# Mutating a minibinder against a Prochlorococcus winged helix protein

The binder covered a helix near the C-terminus of its target, a winged helix DNA-binding domain-containing protein from Prochlorococcus, along with nearby loops. This surface mixed leucines and aromatic side chains with positively charged arginines. All structures and binding effects described here were predicted by computation, and none was measured.

Target sequence: MVDLASVAMTSEMELLDMRSKKRAAQAMRCLRFDTRFYTDAQTTGLNAEHVWQQARQYCLPGCSWFQRADAVEAAFRWLITVGVLRREVDGQGLTAKIRLTPLGRQLLEQSPGLPTQRAGIFERLQHNLRRLWPRQ

Starting sequence of the 63-residue minibinder: DAEVERVRRASARAHADDEDAVLAFDKQGRLLAQDENGEYVLYENLSEEYKRGIREVVRDFLQ

Predicted complex (target, then binder):
Amino acid sequence: MVDLASVAMTSEMELLDMRSKKRAAQAMRCLRFDTRFYTDAQTTGLNAEHVWQQARQYCLPGCSWFQRADAVEAAFRWLITVGVLRREVDGQGLTAKIRLTPLGRQLLEQSPGLPTQRAGIFERLQHNLRRLWPRQ
Amino acid sequence: DAEVERVRRASARAHADDEDAVLAFDKQGRLLAQDENGEYVLYENLSEEYKRGIREVVRDFLQ
């Protein structure tokens, strides 16, 4: 007999996976990181100070850059929350460096131009509100 | 303006260090919004069309 609870859990996980992909993709379109940021994070660990210093390399064209490295770190934490990034681990444990997750890689493979499809002001506003408001 | 006050309340819970936020407040508590260039300007100085768009997003979010 197939475990009905297991089947129901699998279906629920698939729905949650779709919701996670939508949130992650929206975050990538609403932030000002260019595709290079994500592809570099796929191959090496990046820290907020380094990323902040490399505006020419990582800033989406037409966007202003972060004024401080701690603002970059806040963007990292949000991208970790939506599942695009994770902390790198070394022999000492978790580091300040981040890397691209399998979810982030999958989104880039499915839509290589995703970060360059930057959302307009109103969608970014919606995203800002969701990021701050617990219900959404 | 009731919708501006709703935005003020939502932004009061904002992480002030999120420099990518479309809406923000200055030190005097005045509402700022990003224009098309990403520059923060006073919300009250935006065109009525732009303000209407902002209000619609906030209203839809709060439903």

Each candidate was made from the running best, initially this starting design, and compared with it. Mutated residues always belonged to the binder.

Candidate 1. Val57Tyr + Phe61Ala changed the second helix, where Val57 lay against target Phe122, Leu125 and Gln126, and Phe61 against Leu129, Arg130 and Trp133. The candidate underperformed in silico and could not be placed reliably on the target. Crowding at 57 or loss of the ring at 61 may have been responsible.

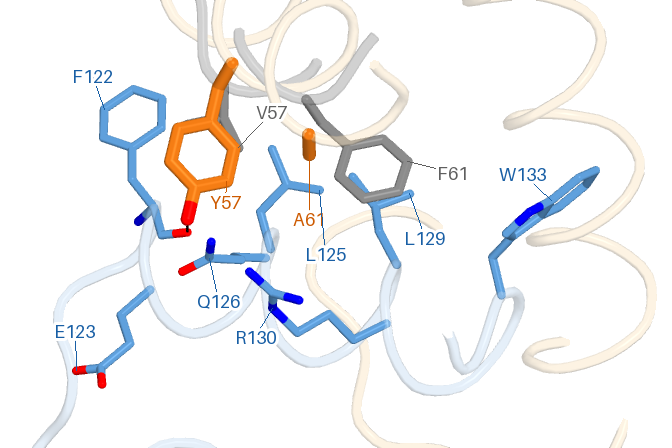
Val57Tyr + Phe61Ala near target Phe122, Leu125 and Trp133, with old side chains gray, new ones orange and target residues blue. Each close-up shows one of several predicted models, with close polar atoms joined by dashes; the discussion ignores those that don't recur across predictions.

Candidate 2. Gln34Trp replaced a second-strand glutamine that hydrogen-bonded to target Arg124. The modelled interaction got weaker, and its geometry was uncertain. The bulky ring probably could not reproduce the flexible amide's bond.

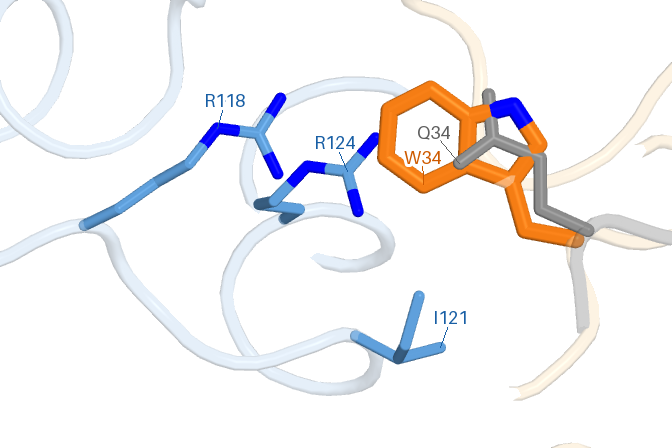
Gln34Trp, laid onto the earlier pose, near target Arg118, Ile121 and Arg124.

Candidate 3. Asp20Gly removed a loop carboxylate that formed salt bridges with target Arg118 and Arg124. It was predicted to be tolerated, with little change, and was not kept. A backbone hydrogen bond to Arg124 survived, but the contacts did not explain why losing the bridges cost so little.

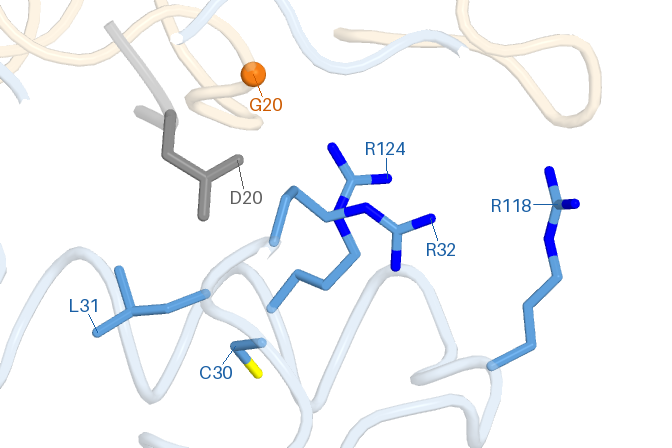
Asp20Gly beside target Arg32, Arg118 and Arg124.

Candidate 4. Ala10Arg + Glu19Asp altered a first-helix alanine resting on target Trp133 and a loop glutamate that touched target Gln67 and hydrogen-bonded to its backbone. The pair was far superior by the score and became the running best. Arg10 made no consistent contact, while Asp19 formed a salt bridge with target Arg32. The shorter acid may have positioned its charge better, although neither mutation was tested alone.

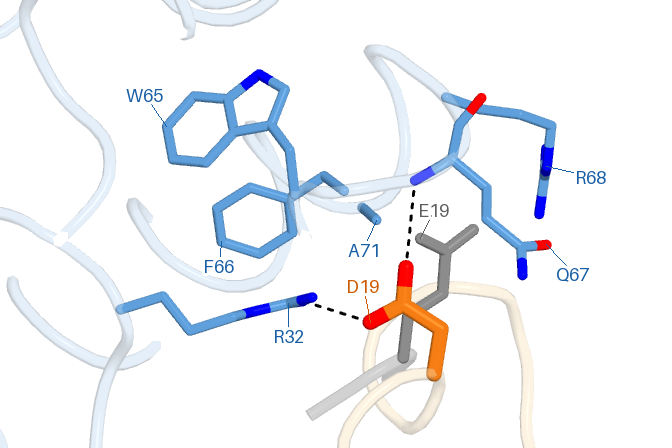
Glu19Asp among target Arg32, Trp65 and Gln67.

Candidate 5. Asp20Gly + Gln34Leu replaced the aspartate, now touching target Arg32 while bridging Arg118 and Arg124, and the glutamine bonded to Arg124. The modelled interaction got much weaker. Gly20 merely grazed target Trp65 and Arg124, Leu34 brushed Ile121 and Arg124, and binder Asp19 settled against Trp65. Stripping polar partners from Arg124 was a plausible cause.

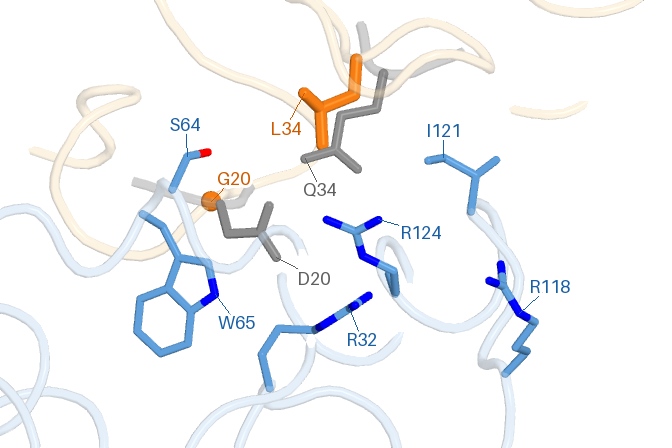
Asp20Gly + Gln34Leu with target Trp65, Arg118, Ile121 and Arg124.

Candidate 6. His15Gln + Ala33Trp changed a loop residue and a second-strand residue, neither in regular contact with the target. The combination was predicted to be severely damaging, and no dependable binding arrangement emerged. Tryptophan might have disturbed the binder's own packing, but this pair could not separate the two effects.

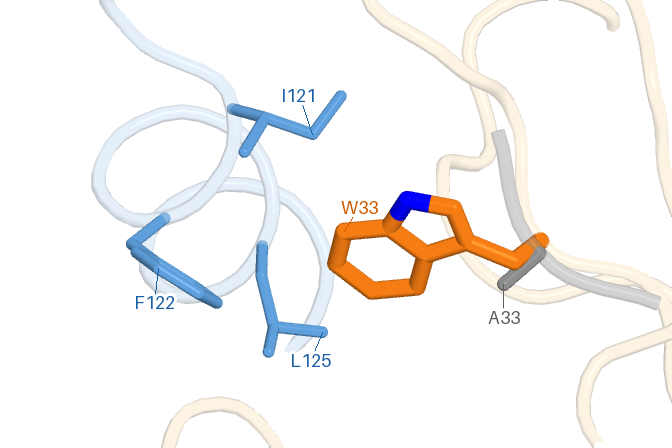
Ala33Trp near target Ile121, Phe122 and Leu125.

Candidate 7. Asp20Gly + Tyr50Glu removed the acid beside target Arg32, Arg118 and Arg124, along with a second-helix ring lying on target Ile121 and Phe122. This candidate was far inferior by the score, and its placement was unresolved. Beyond the lost salt bridges, a charged glutamate probably suited that hydrophobic patch poorly.

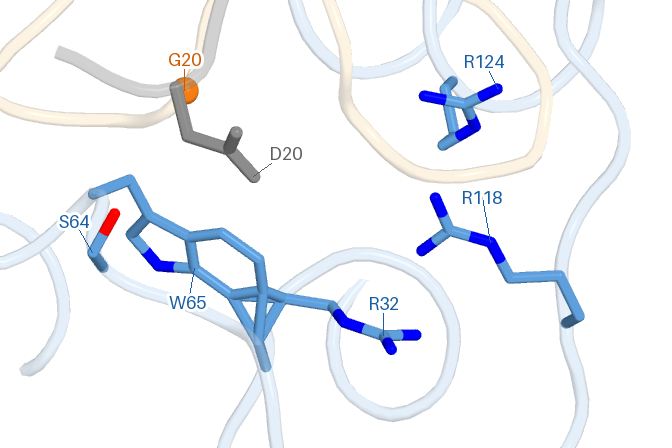
Asp20Gly with target Arg32, Trp65, Arg118 and Arg124.

Candidate 8. Asp20Gly alone removed the same arginine-facing side chain, now in a binder carrying Arg10 and Asp19. It underperformed in silico, and Gly20 offered only a backbone hydrogen bond to target Arg124. The carboxylate apparently mattered more in the altered loop. The larger losses in candidates 5 and 7 suggested that Gln34Leu and Tyr50Glu had added costs of their own.

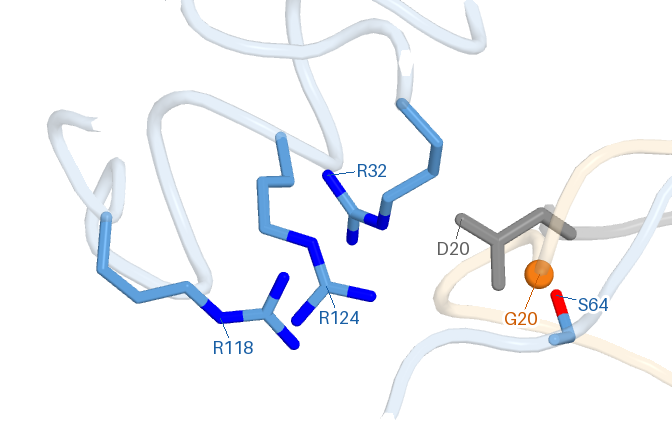
Asp20Gly near target Arg32, Ser64, Arg118 and Arg124.

Candidate 9. Ala16Asp put an acid at a loop position that had no lasting target contact. The modelled interaction got much stronger, making this the running best. Asp16 formed a salt bridge with target Arg131, as did binder Asp18, while binder Asp17 came to rest on target Ala71. The added charge seemed to draw more of the acidic loop onto the basic surface.

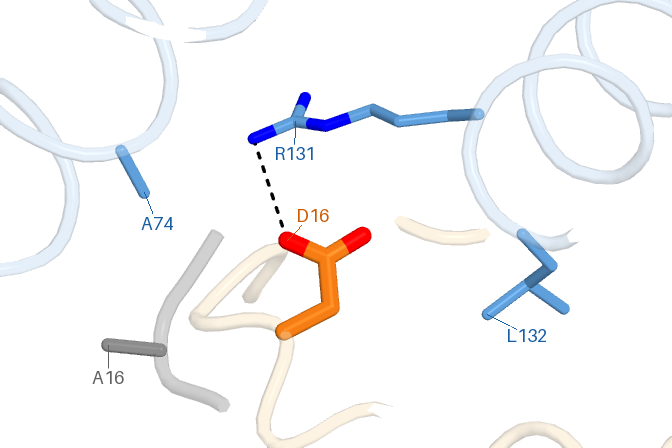
Ala16Asp near target Ala74, Arg131 and Leu132, with the old binder laid onto the new pose.

Candidate 10. Asp20Gly removed a side chain that by now formed salt bridges with target Arg32 as well as Arg118 and Arg124. It was predicted to be highly damaging. Gly20 made just a backbone hydrogen bond to Arg124, and binder Asp16, Asp17 and Asp19 lost their respective links to target Arg131, Ala71 and Arg32. Asp20 had likely become an anchor for the whole loop, which would explain why its removal cost more as the loop engaged further.

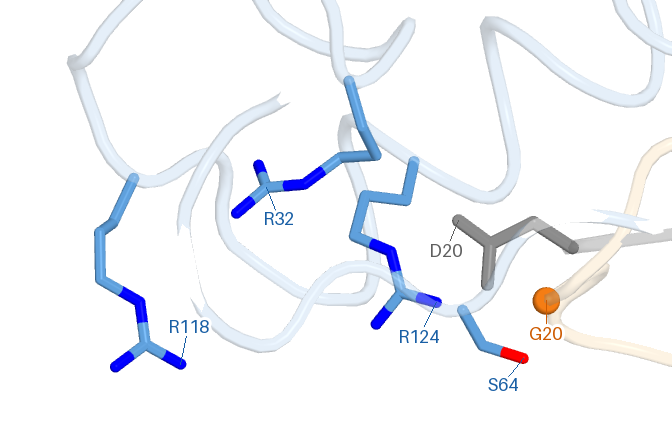
Asp20Gly alongside target Arg32, Arg118 and Arg124.

Candidate 11. Asp19Ser replaced the acid that bridged to target Arg32, touched Gln67 and bonded to its backbone. The result was inferior by the score. Ser19 still hydrogen-bonded to Arg32, suggesting that a neutral hydroxyl was an incomplete substitute for a charged group.

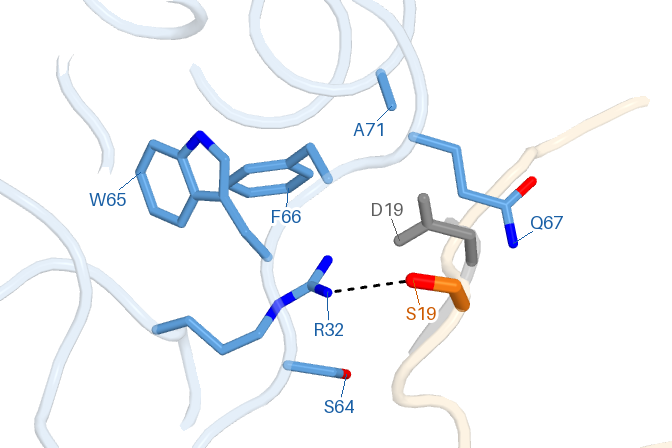
Asp19Ser beside target Arg32, Trp65 and Gln67.

Candidate 12. Ala33Trp, on its own, enlarged a strand residue that made no stable target contact. The candidate underperformed badly in silico and gave no trustworthy pose. Tryptophan thus did not need His15Gln to cause a predicted loss, perhaps because the position lacked room for it.

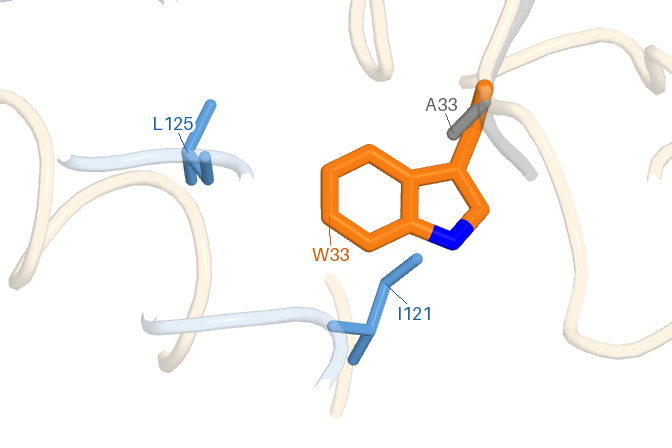
Ala33Trp with target Ile121 and Leu125.

Candidate 13. Asp18Glu + Gly53Arg lengthened a loop acid paired with target Arg131 and replaced a second-helix glycine that skimmed target Phe122. The modelled interaction got far weaker, with no well-defined geometry. A longer acid may have misaligned the loop, or the added positive charge may have been unwelcome near the target's arginines.

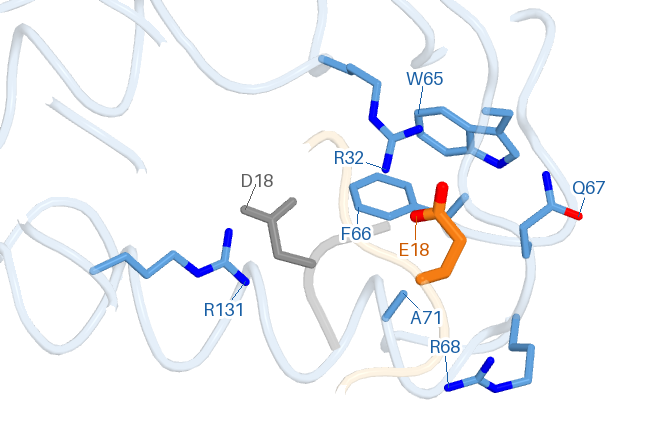
Asp18Glu, laid onto the earlier pose, near target Arg68, Ala71 and Arg131.

Candidate 14. Leu23Ser + Phe61Trp changed a first-strand leucine touching target Leu125 and the phenylalanine nestled among target Leu129, Arg130, Trp133 and Gln136. Together they were predicted to be very damaging, and the binder's position became uncertain. Serine may have given up hydrophobic contact, and tryptophan may have overfilled its site.

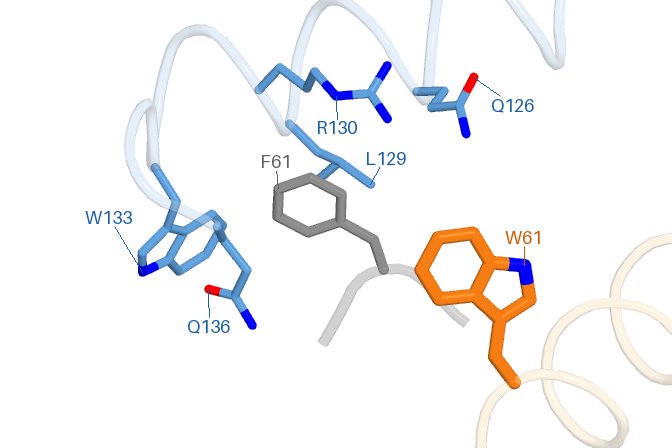
Phe61Trp, laid onto the earlier pose, among target Leu129, Arg130, Trp133 and Gln136.

Candidate 15. His15Gln + Gly53Arg replaced the loop histidine, which had no steady target partner, and the glycine at the edge of target Phe122. By the score, the pair was inferior. Gln15 remained unengaged, while Arg53 lay against Phe122. That added contact did not explain the decline, though repulsion from the basic target could have contributed.

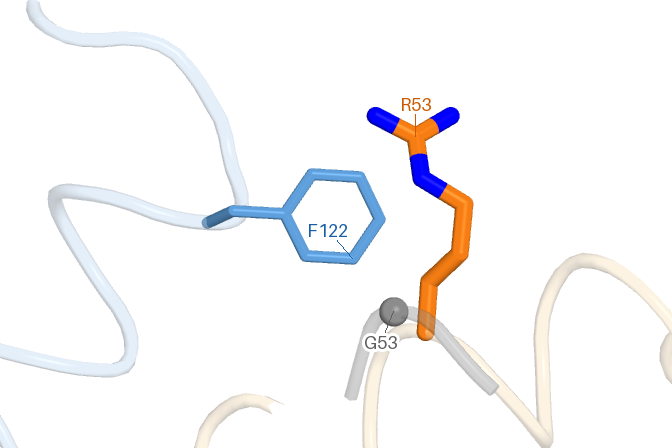
Gly53Arg beside target Phe122.

Candidate 16. Arg6Leu exchanged a first-helix residue that only brushed target Trp133. It performed about equally in silico and was not kept. Leu6 touched Trp133 just as faintly, so the position probably lay too far out for this swap to matter.

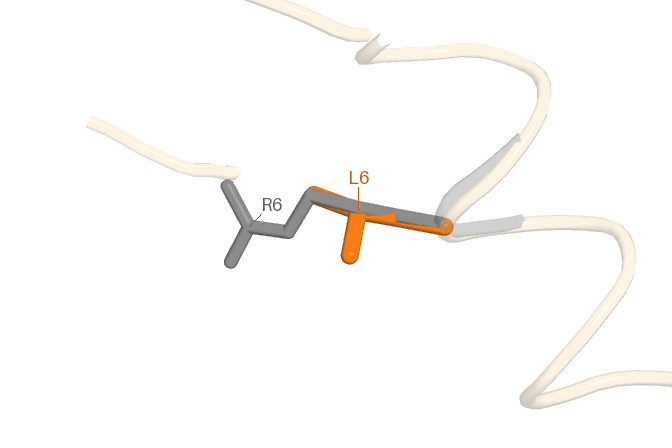
Arg6Leu, with no target residue close enough to be drawn.

The overall best was candidate 9, carrying Ala10Arg + Ala16Asp + Glu19Asp. It far outperformed the starting design in silico, and its interface was predicted with confidence.

Final sequence: DAEVERVRRRSARAHDDDDDAVLAFDKQGRLLAQDENGEYVLYENLSEEYKRGIREVVRDFLQ

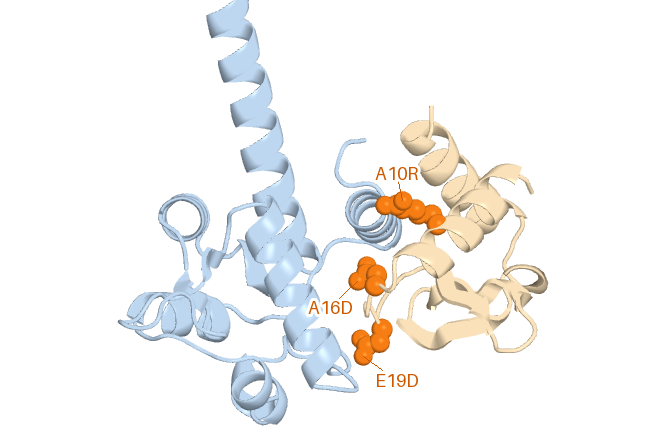
The whole final complex, with the target pale blue, the binder pale orange and the side chains of Ala10Arg + Ala16Asp + Glu19Asp as orange spheres.

The predictions favored an acidic loop facing the target's arginines. In the final model, binder Asp16 and Asp18 paired with target Arg131, Asp17 with Arg68, Asp19 with Arg32, and Asp20 with Arg32, Arg118 and Arg124. The amide of binder Gln34 added a hydrogen bond to Arg124.

Beside that loop, the favored design laid hydrophobic side chains along the target from Ile121 to Trp133: binder Val7, Val22, Leu23, Tyr50, Ile54, Val57, Phe61 and Leu62. None was mutated alone, so their individual importance remained uncertain. Binder Arg10 also reached target Leu132 and Trp133 in this model.

The predictions argued against removing the acids at binder positions 19 and 20 or putting tryptophan at 33 or 34. Less directly, paired mutations cautioned against serine at 23, glutamate at 50, arginine at 53 and size changes at 57 and 61. What they favored was an unbroken run of aspartates from 16 to 20, a small residue at 33, a hydrogen-bonding side chain at 34 and an intact hydrophobic face.